The target is a protein containing a polymerase/histidinol phosphatase N-terminal domain. Its site combines a helical face, where leucines and a tryptophan lie among arginines, with neighbouring loops rich in aromatic side chains.

Target sequence: MFTVDLHAHTRFFHGFRGEPTPYDPVGARLLALWGRRSGLDGIALTNHDYYSPFDGATGEPQFIPGIEVTTTVGHLLVVGPDPPRRTVPGESTPEEVVSRAHGNGCAAIIAHPYRRSRVRESDADFDAVEINGKHPDNAERVRALSESLGIPVVGGSDAHYPFEVGRTVTRIEAAELTPETVVTAIREGAVSVDVRDSRVDELMRTGYGCVHRYL

The starting binder is a 94-residue helical minibinder: QSLEERFEEIKEKIKNADTKEDYKEIFEELKEVFQEILDSLDSDDKDAKDLKELFEIYKEEFEKEMSSDSDPSDPDIKEVLLNMVLNAKAFAFN

This is the structural model for those sequences.
Amino acid sequence: MFTVDLHAHTRFFHGFRGEPTPYDPVGARLLALWGRRSGLDGIALTNHDYYSPFDGATGEPQFIPGIEVTTTVGHLLVVGPDPPRRTVPGESTPEEVVSRAHGNGCAAIIAHPYRRSRVRESDADFDAVEINGKHPDNAERVRALSESLGIPVVGGSDAHYPFEVGRTVTRIEAAELTPETVVTAIREGAVSVDVRDSRVDELMRTGYGCVHRYL
Amino acid sequence: QSLEERFEEIKEKIKNADTKEDYKEIFEELKEVFQEILDSLDSDDKDAKDLKELFEIYKEEFEKEMSSDSDPSDPDIKEVLLNMVLNAKAFAFN
Repeated sequence: MFTVDLHAHTRFFHGFRGEPTPYDPVGARLLALWGRRSGLDGIALTNHDYYSPFDGATGEPQFIPGIEVTTTVGHLLVVGPDPPRRTVPGESTPEEVVSRAHGNGCAAIIAHPYRRSRVRESDADFDAVEINGKHPDNAERVRALSESLGIPVVGGSDAHYPFEVGRTVTRIEAAELTPETVVTAIREGAVSVDVRDSRVDELMRTGYGCVHRYL
Repeated sequence: QSLEERFEEIKEKIKNADTKEDYKEIFEELKEVFQEILDSLDSDDKDAKDLKELFEIYKEEFEKEMSSDSDPSDPDIKEVLLNMVLNAKAFAFN
């Protein structure tokens, strides 16, 4: 049993761009620190429209390759051994993203399906739906969607600050933790979601708005 | 003065800062805050190790930004200091 956060960002400084930054390695180190404190075995690096491999130490938690793709109608997470390195925001349909993800041995996950998203309406072969740590109150709706589509539920924090990592996680049944075993476990439904304490979210909500507004 | 009040004062100093001297003063104050938190922990404690690692990550990033040729009013330096405050606050109150 492994505890994995399938949705996290390394960009804490430099706004929203579909390009790697020199700060991504710092973000990854911070996610690793806070991930260890949260008891994580793995973290998927799912930046908006790019994947940048982390070349540093590969101890615990393990990083899983990924990308959060901005499709024509909302976000998809692509996680696995070979995600796209870069995507153009709003260019690809969910169907095109899923087809490419599967061709590369990756899983395609509907990100926060009830938050500015119509991805759930697409006729694509999705692998899972996400209960998102920013919107834990949608958990019941997401579970109903999972039943309707016949695919499992997964969890991700959607961390935009490193201390948010681990607030919603996926428990993975596998013999070992690799990008490939993550994909297999999702497709086999050998996964479950754990929604954790939201104290960090509450502490940061008021500060987050103020800091970003004045910077 | 409580630690929460001190963090709020430091955030205001960052907002109003505009020179490399200002940034150095703020960083030194944050270093003092980290040391005070660290002094409340056992030196062999996992929390002490994590706090030291957190500080070293931000020290390295701050030193990199301060050595660049960029404008002293560069928002990247302010973002490093603000993230340092937020991470210290999350550490202290979690």

All structures and outcomes described here are computed, not measured. The binder docks through helix 3, whose acidic residues pair with target R29, R36 and R37, and helix 4, which lies against target W34, Y161 and F163. Substitutions always refer to the binder, and each trial is built on and compared with the working design, the best so far.

Trial 1, N87Y+A90I, is inferior by the score. On helix 4, N87 donates or accepts a hydrogen bond at target W34. Tyrosine replaces that bond with packing on target L30, W34 and P162, while isoleucine extends to target G207 and C210. The binder shifts and its L86 leaves target Y161 and F163, suggesting that the added bulk fits poorly.

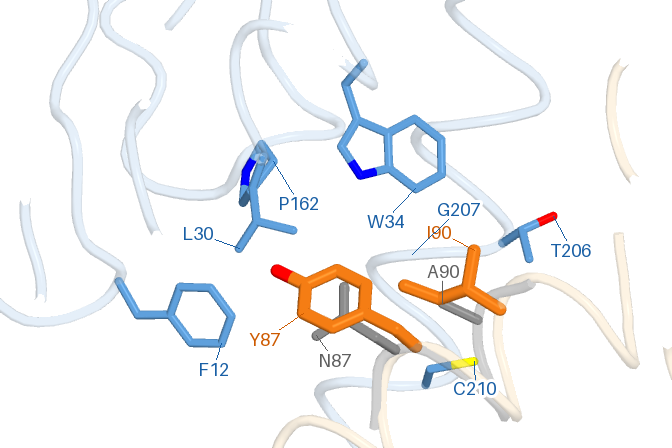
N87Y+A90I near target L30, W34 and P162, with the old binder laid onto the new pose, old side chains gray, new ones orange and target residues blue. In every panel, a dashed line is a polar contact in that particular model; the text follows the consensus of the predictions, so the two can differ.

Trial 2, I57T+E65D, is far inferior by the score. On helix 3, I57 covers target R29 and L30, whereas the smaller, polar threonine reaches only L30. D65 gains a hydrogen bond to target Y23, which may not make up for the lost nonpolar cover.

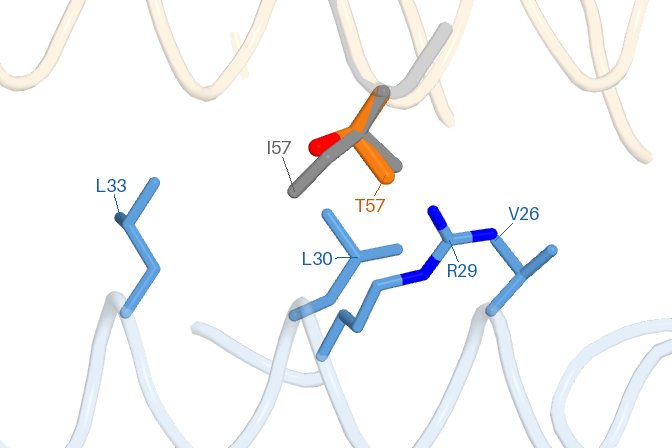
I57T beside target V26, R29, L30 and L33.

Trial 3 combines K46Y+E53W+L82F+N87I and scores as inferior. The binder docks differently, with Y46 against target R36 and G59 and F82 only grazing the target. Tryptophan cannot keep the salt bridge from E53 to target R36, nor isoleucine the hydrogen bond from N87 to target W34. Either loss could matter.

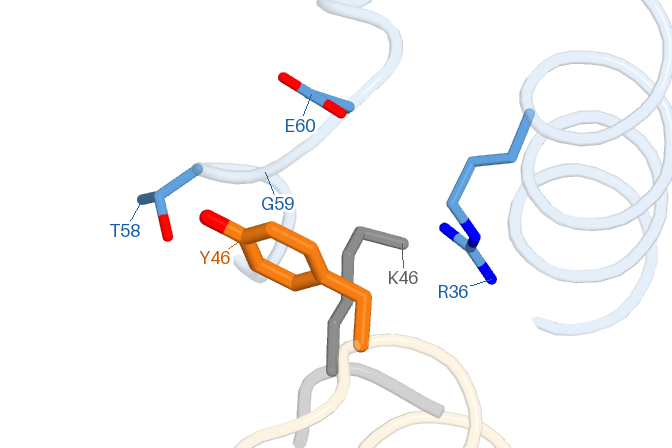
K46Y near target R36 and G59, with the old binder laid onto the new pose.

In trial 4, L54F+N83D proves far inferior, and no reliable binding arrangement is predicted. L54 sits lightly against target L30, L33 and W34, where a rigid ring may lack room. Meanwhile, aspartate puts a charge where N83 rests on target F12 and Y161.

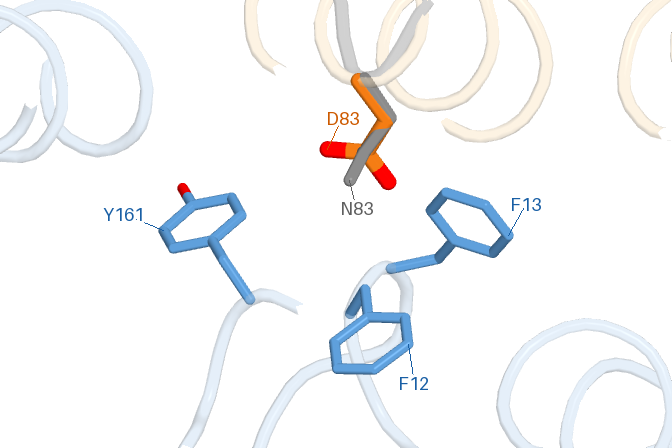
N83D near target F12, F13 and Y161, with the variant laid onto the earlier design's pose.

The score also rates trial 5, N87I+F91K, far inferior, again without a dependable docking. The hydrogen bond to target W34 is no longer possible, and lysine brings a positive charge to where F91 lay against target R37, plausibly repelling it.

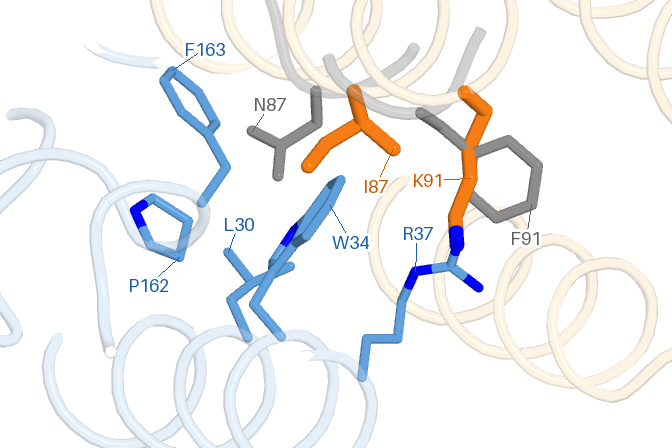
N87I+F91K near target W34, R37 and F163, with the variant laid onto the earlier design's pose.

Trial 6, E60D+F91V, is far inferior by the score and leaves the binder's placement uncertain. Both side chains shrink. Aspartate may fall short of the salt bridge that E60 makes with target R29, and valine lacks the flat face that F91 offers target R37.

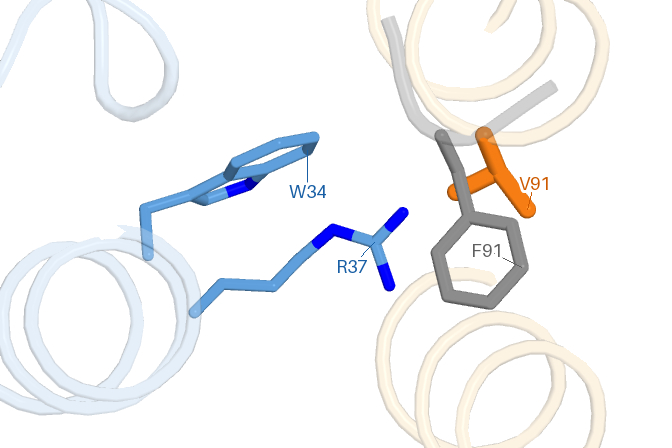
F91V beside target W34 and R37.

Trial 7, L54M+I57L+E65N+N83D, comes out inferior. The flexible M54 settles against target L33 and W34, L57 keeps the isoleucine's partners, and N65 has no lasting contact. D83 trades target Y161 for F13, and binder N87 loses its packing on target W34. Charge among the aromatic rings is one possible cost.

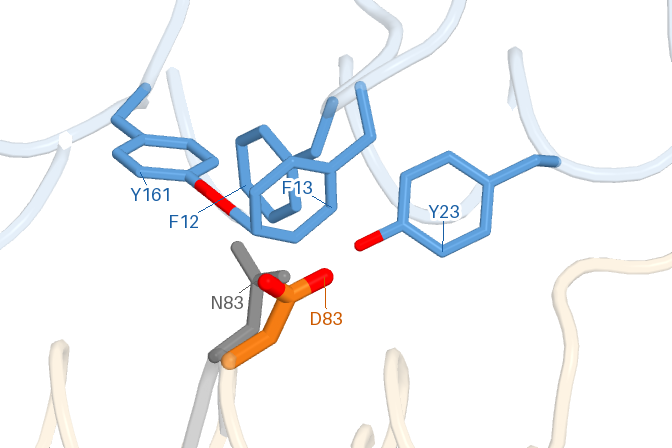
N83D among target F12, F13, Y23 and Y161.

With D76F+N83A, trial 8 is inferior by the score. On helix 4, position 76 goes from brushing target H14 to packing on target Y23, but the short A83 keeps target F12 and loses Y161. Adding an aromatic contact evidently does not guarantee a gain.

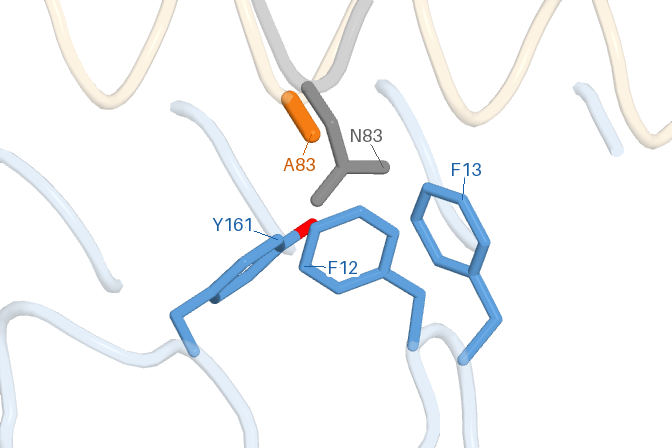
N83A near target F12, F13 and Y161.

Trial 9, Y58M+F93Y, is superior by the score and becomes the working design. Methionine preserves the contact of position 58 with target L30. Near the end of helix 4, Y93 rests on target L203, which F93 only skimmed. This fuller contact may help, although binder N87 loses packing on target W34 and the two substitutions cannot be credited separately.

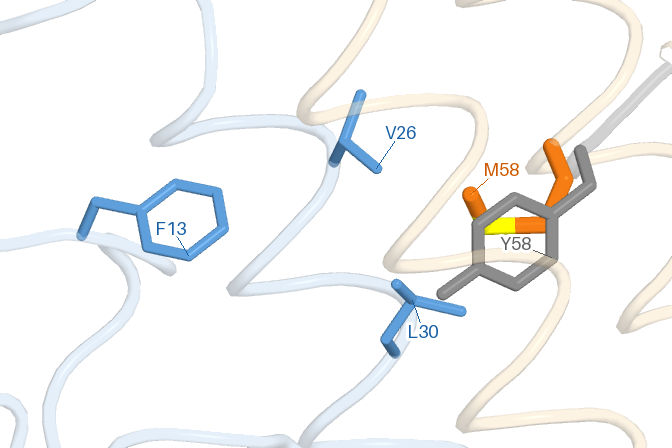
Y58M beside target F13, V26 and L30.

Trial 10, E53L+I57V, scores as far inferior. Leucine keeps the contact with target L33 but forfeits the salt bridge to R36. Valine, like threonine earlier, touches target L30 but not R29, and the binder shifts. Helix 3 seems to benefit from engaging these arginines as well as the leucines.

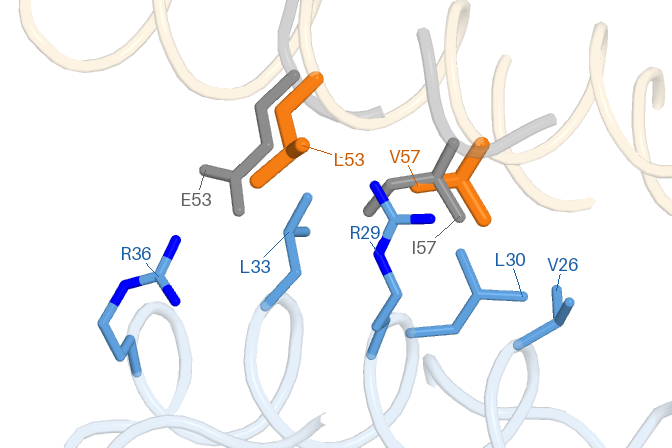
E53L+I57V facing target R29, L30, L33 and R36.

For trial 11, E53Q+E79I+L82K+L86A, the score is inferior. Q53 reduces the salt bridge with target R36 to a hydrogen bond, I79 loosens contact with target F13, and K82 finds no stable partner. A86 keeps target F163 and gains Y208 but loses Y161 and V211. The binder moves, perhaps because helix 4 fills the aromatic surface less well.

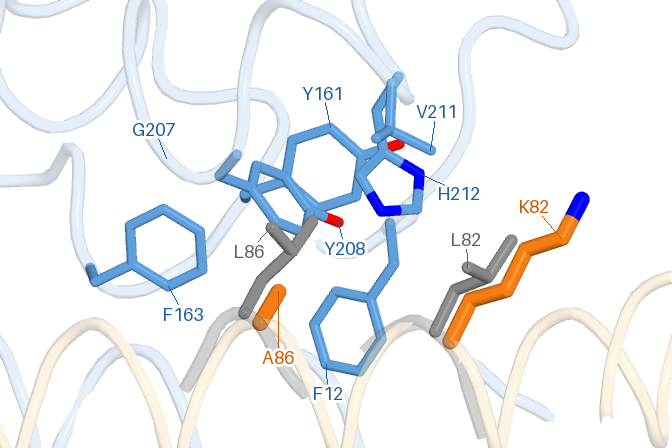
L82K+L86A near target Y161, F163, Y208 and V211.

Trial 12, L54F+Y93I, is far inferior by the score. F54 packs on target L30 and L33, and I93 still meets target L203, so the contacts do not explain the drop. Both variants containing F54 fare badly, though neither isolates it.

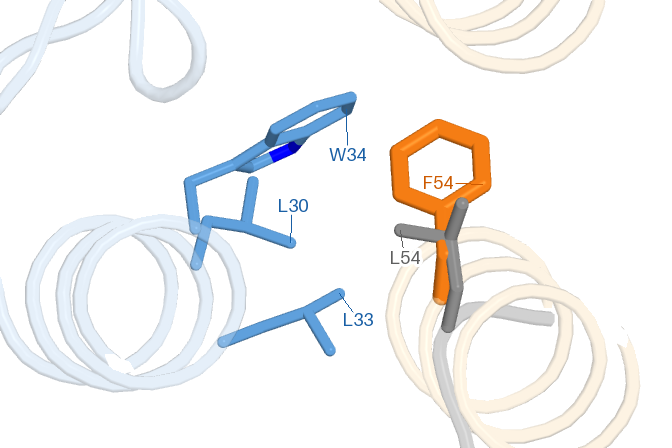
L54F beside target L30, L33 and W34.

Trial 13, V80T+N87L, is likewise far inferior, with no trustworthy docking predicted. V80 packs on target Y23 and hydrogen bonds to it through the backbone, and threonine makes that spot more polar. Leucine resembles N87 in size but cannot hydrogen bond to target W34, a limitation that may again be costly.

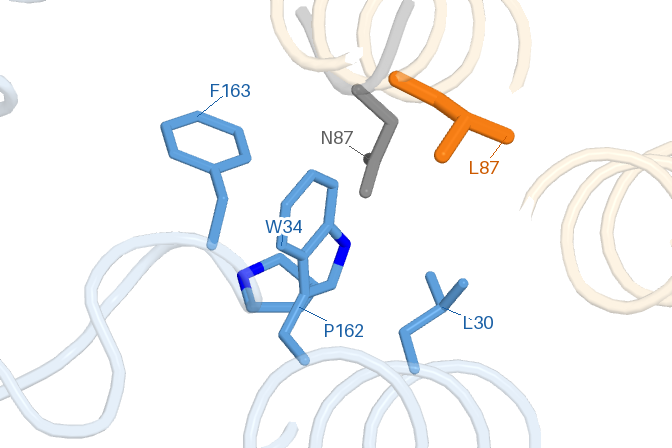
N87L near target L30, W34, P162 and F163, with the variant laid onto the earlier design's pose.

Trial 14 introduces D50E+E65H and is far inferior by the score. D50 pairs with target R37, but the longer glutamate pairs with R29 and R36 instead. Helix 3 shifts, binder E53 switches from target R36 to R29, and binder I57 leaves target L30. H65 makes no lasting contact. Conserving a charge does not necessarily conserve its partner.

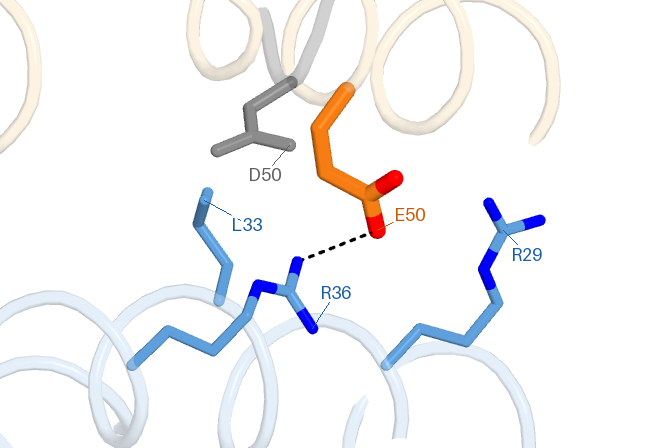
D50E near target R29, L33 and R36, with the old binder laid onto the new pose.

Trial 15, K11E+M58H+E79H+N94Q, scores as superior and is carried forward. On helix 1, position 11 gives up its contact with target C210, while H58 stays on target L30. H79 keeps target F13 and adds L215, which binder L82 now also meets. The terminal Q94 hydrogen bonds to target R37, where N94 only brushed R199 and V200. These additions may share the credit.

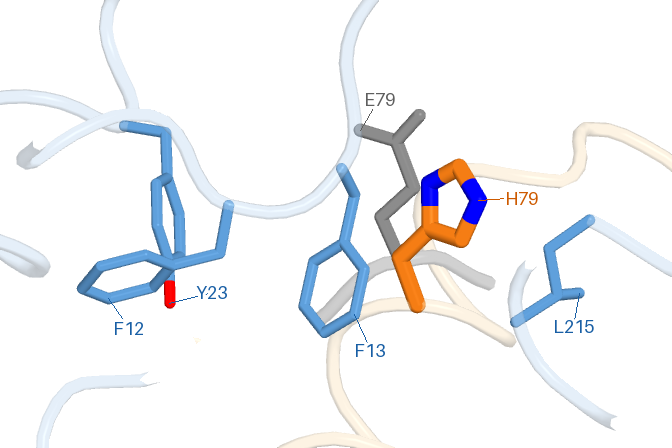
E79H among target F12, F13, Y23 and L215.

Trial 16, K64R+N83M, is about level by the score, so the working design stays. Arginine, like lysine, only grazes target P22. Methionine turns the glancing contacts of N83 into packing on target F12, F13, Y161 and P162, yet the pair brings no clear predicted benefit.

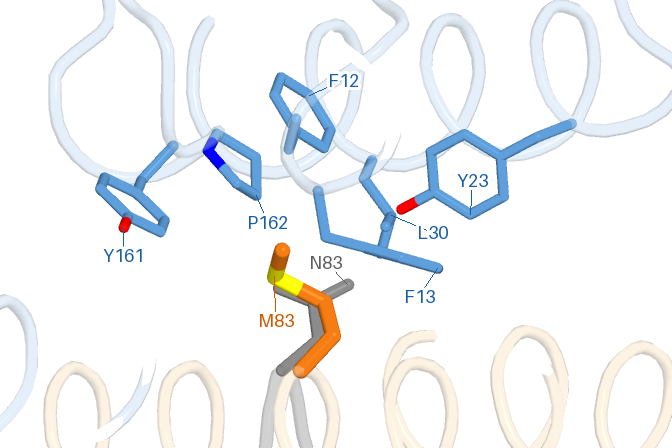
N83M among target F12, F13, Y161 and P162.

In trial 17, K46Q+L82M is superior by the score and is kept. Position 46 has no stable contact before or after. M82 exchanges target L215 for H14 and F16 as the binder shifts. Binder I14 and K78 also reach target F16, and binder H79 gains target H14, while contacts with target Y214 and L215 lapse. Gathering around this aromatic loop plausibly accounts for the gain.

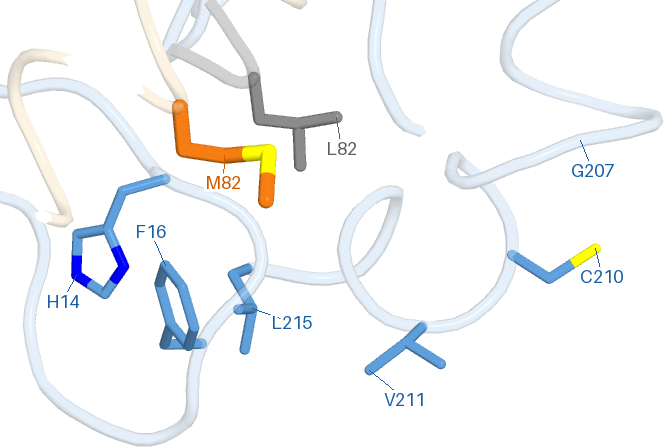
L82M near target H14, F16 and L215.

The best design overall carries K11E+K46Q+Y58H+E79H+L82M+F93Y+N94Q. It is far superior to the start by the score, and its interface is predicted with confidence.

Final sequence: QSLEERFEEIEEKIKNADTKEDYKEIFEELKEVFQEILDSLDSDDQDAKDLKELFEIHKEEFEKEMSSDSDPSDPDIKHVLMNMVLNAKAFAYQ

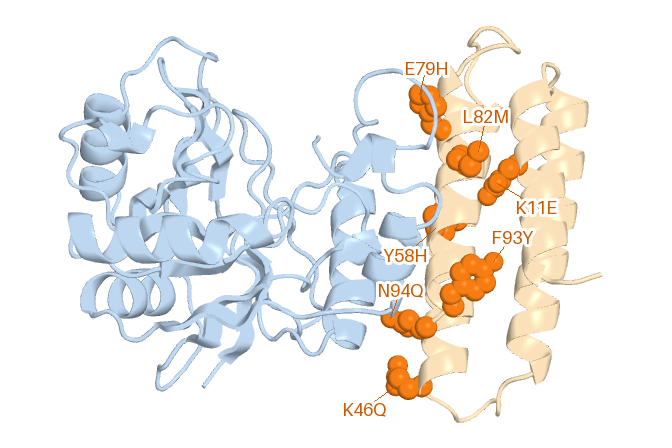
The whole final complex, with the target pale blue, the binder pale orange and side chains that differ from the start as orange spheres.

Because substitutions always come in groups, lessons about single positions remain inferences. On binder helix 3, the predictions favor acids placed to meet the target's arginines: D47 and D50 for R37, E53 for R36 and E60 for R29. Among these, aliphatic L54 and I57 cover target L33 and L30, while position 58 accepts tyrosine, methionine or histidine.

On helix 4, they favor H79 and M82 against target H14 and F16, and L86 against target Y161, F163 and Y208. Polar N87 and small A90 suit target W34 and F163. Aromatic F91 and Y93 lie on target R37 and L203 respectively, with Q94 adding a hydrogen bond to R37.

The predictions argue against replacing N87 with a larger or nonpolar residue, shrinking I57 or L86, and removing the charge at 53 or the ring at 91. They also disfavor phenylalanine at 54, aspartate at 83, and changing the length of the acids at 50 and 60.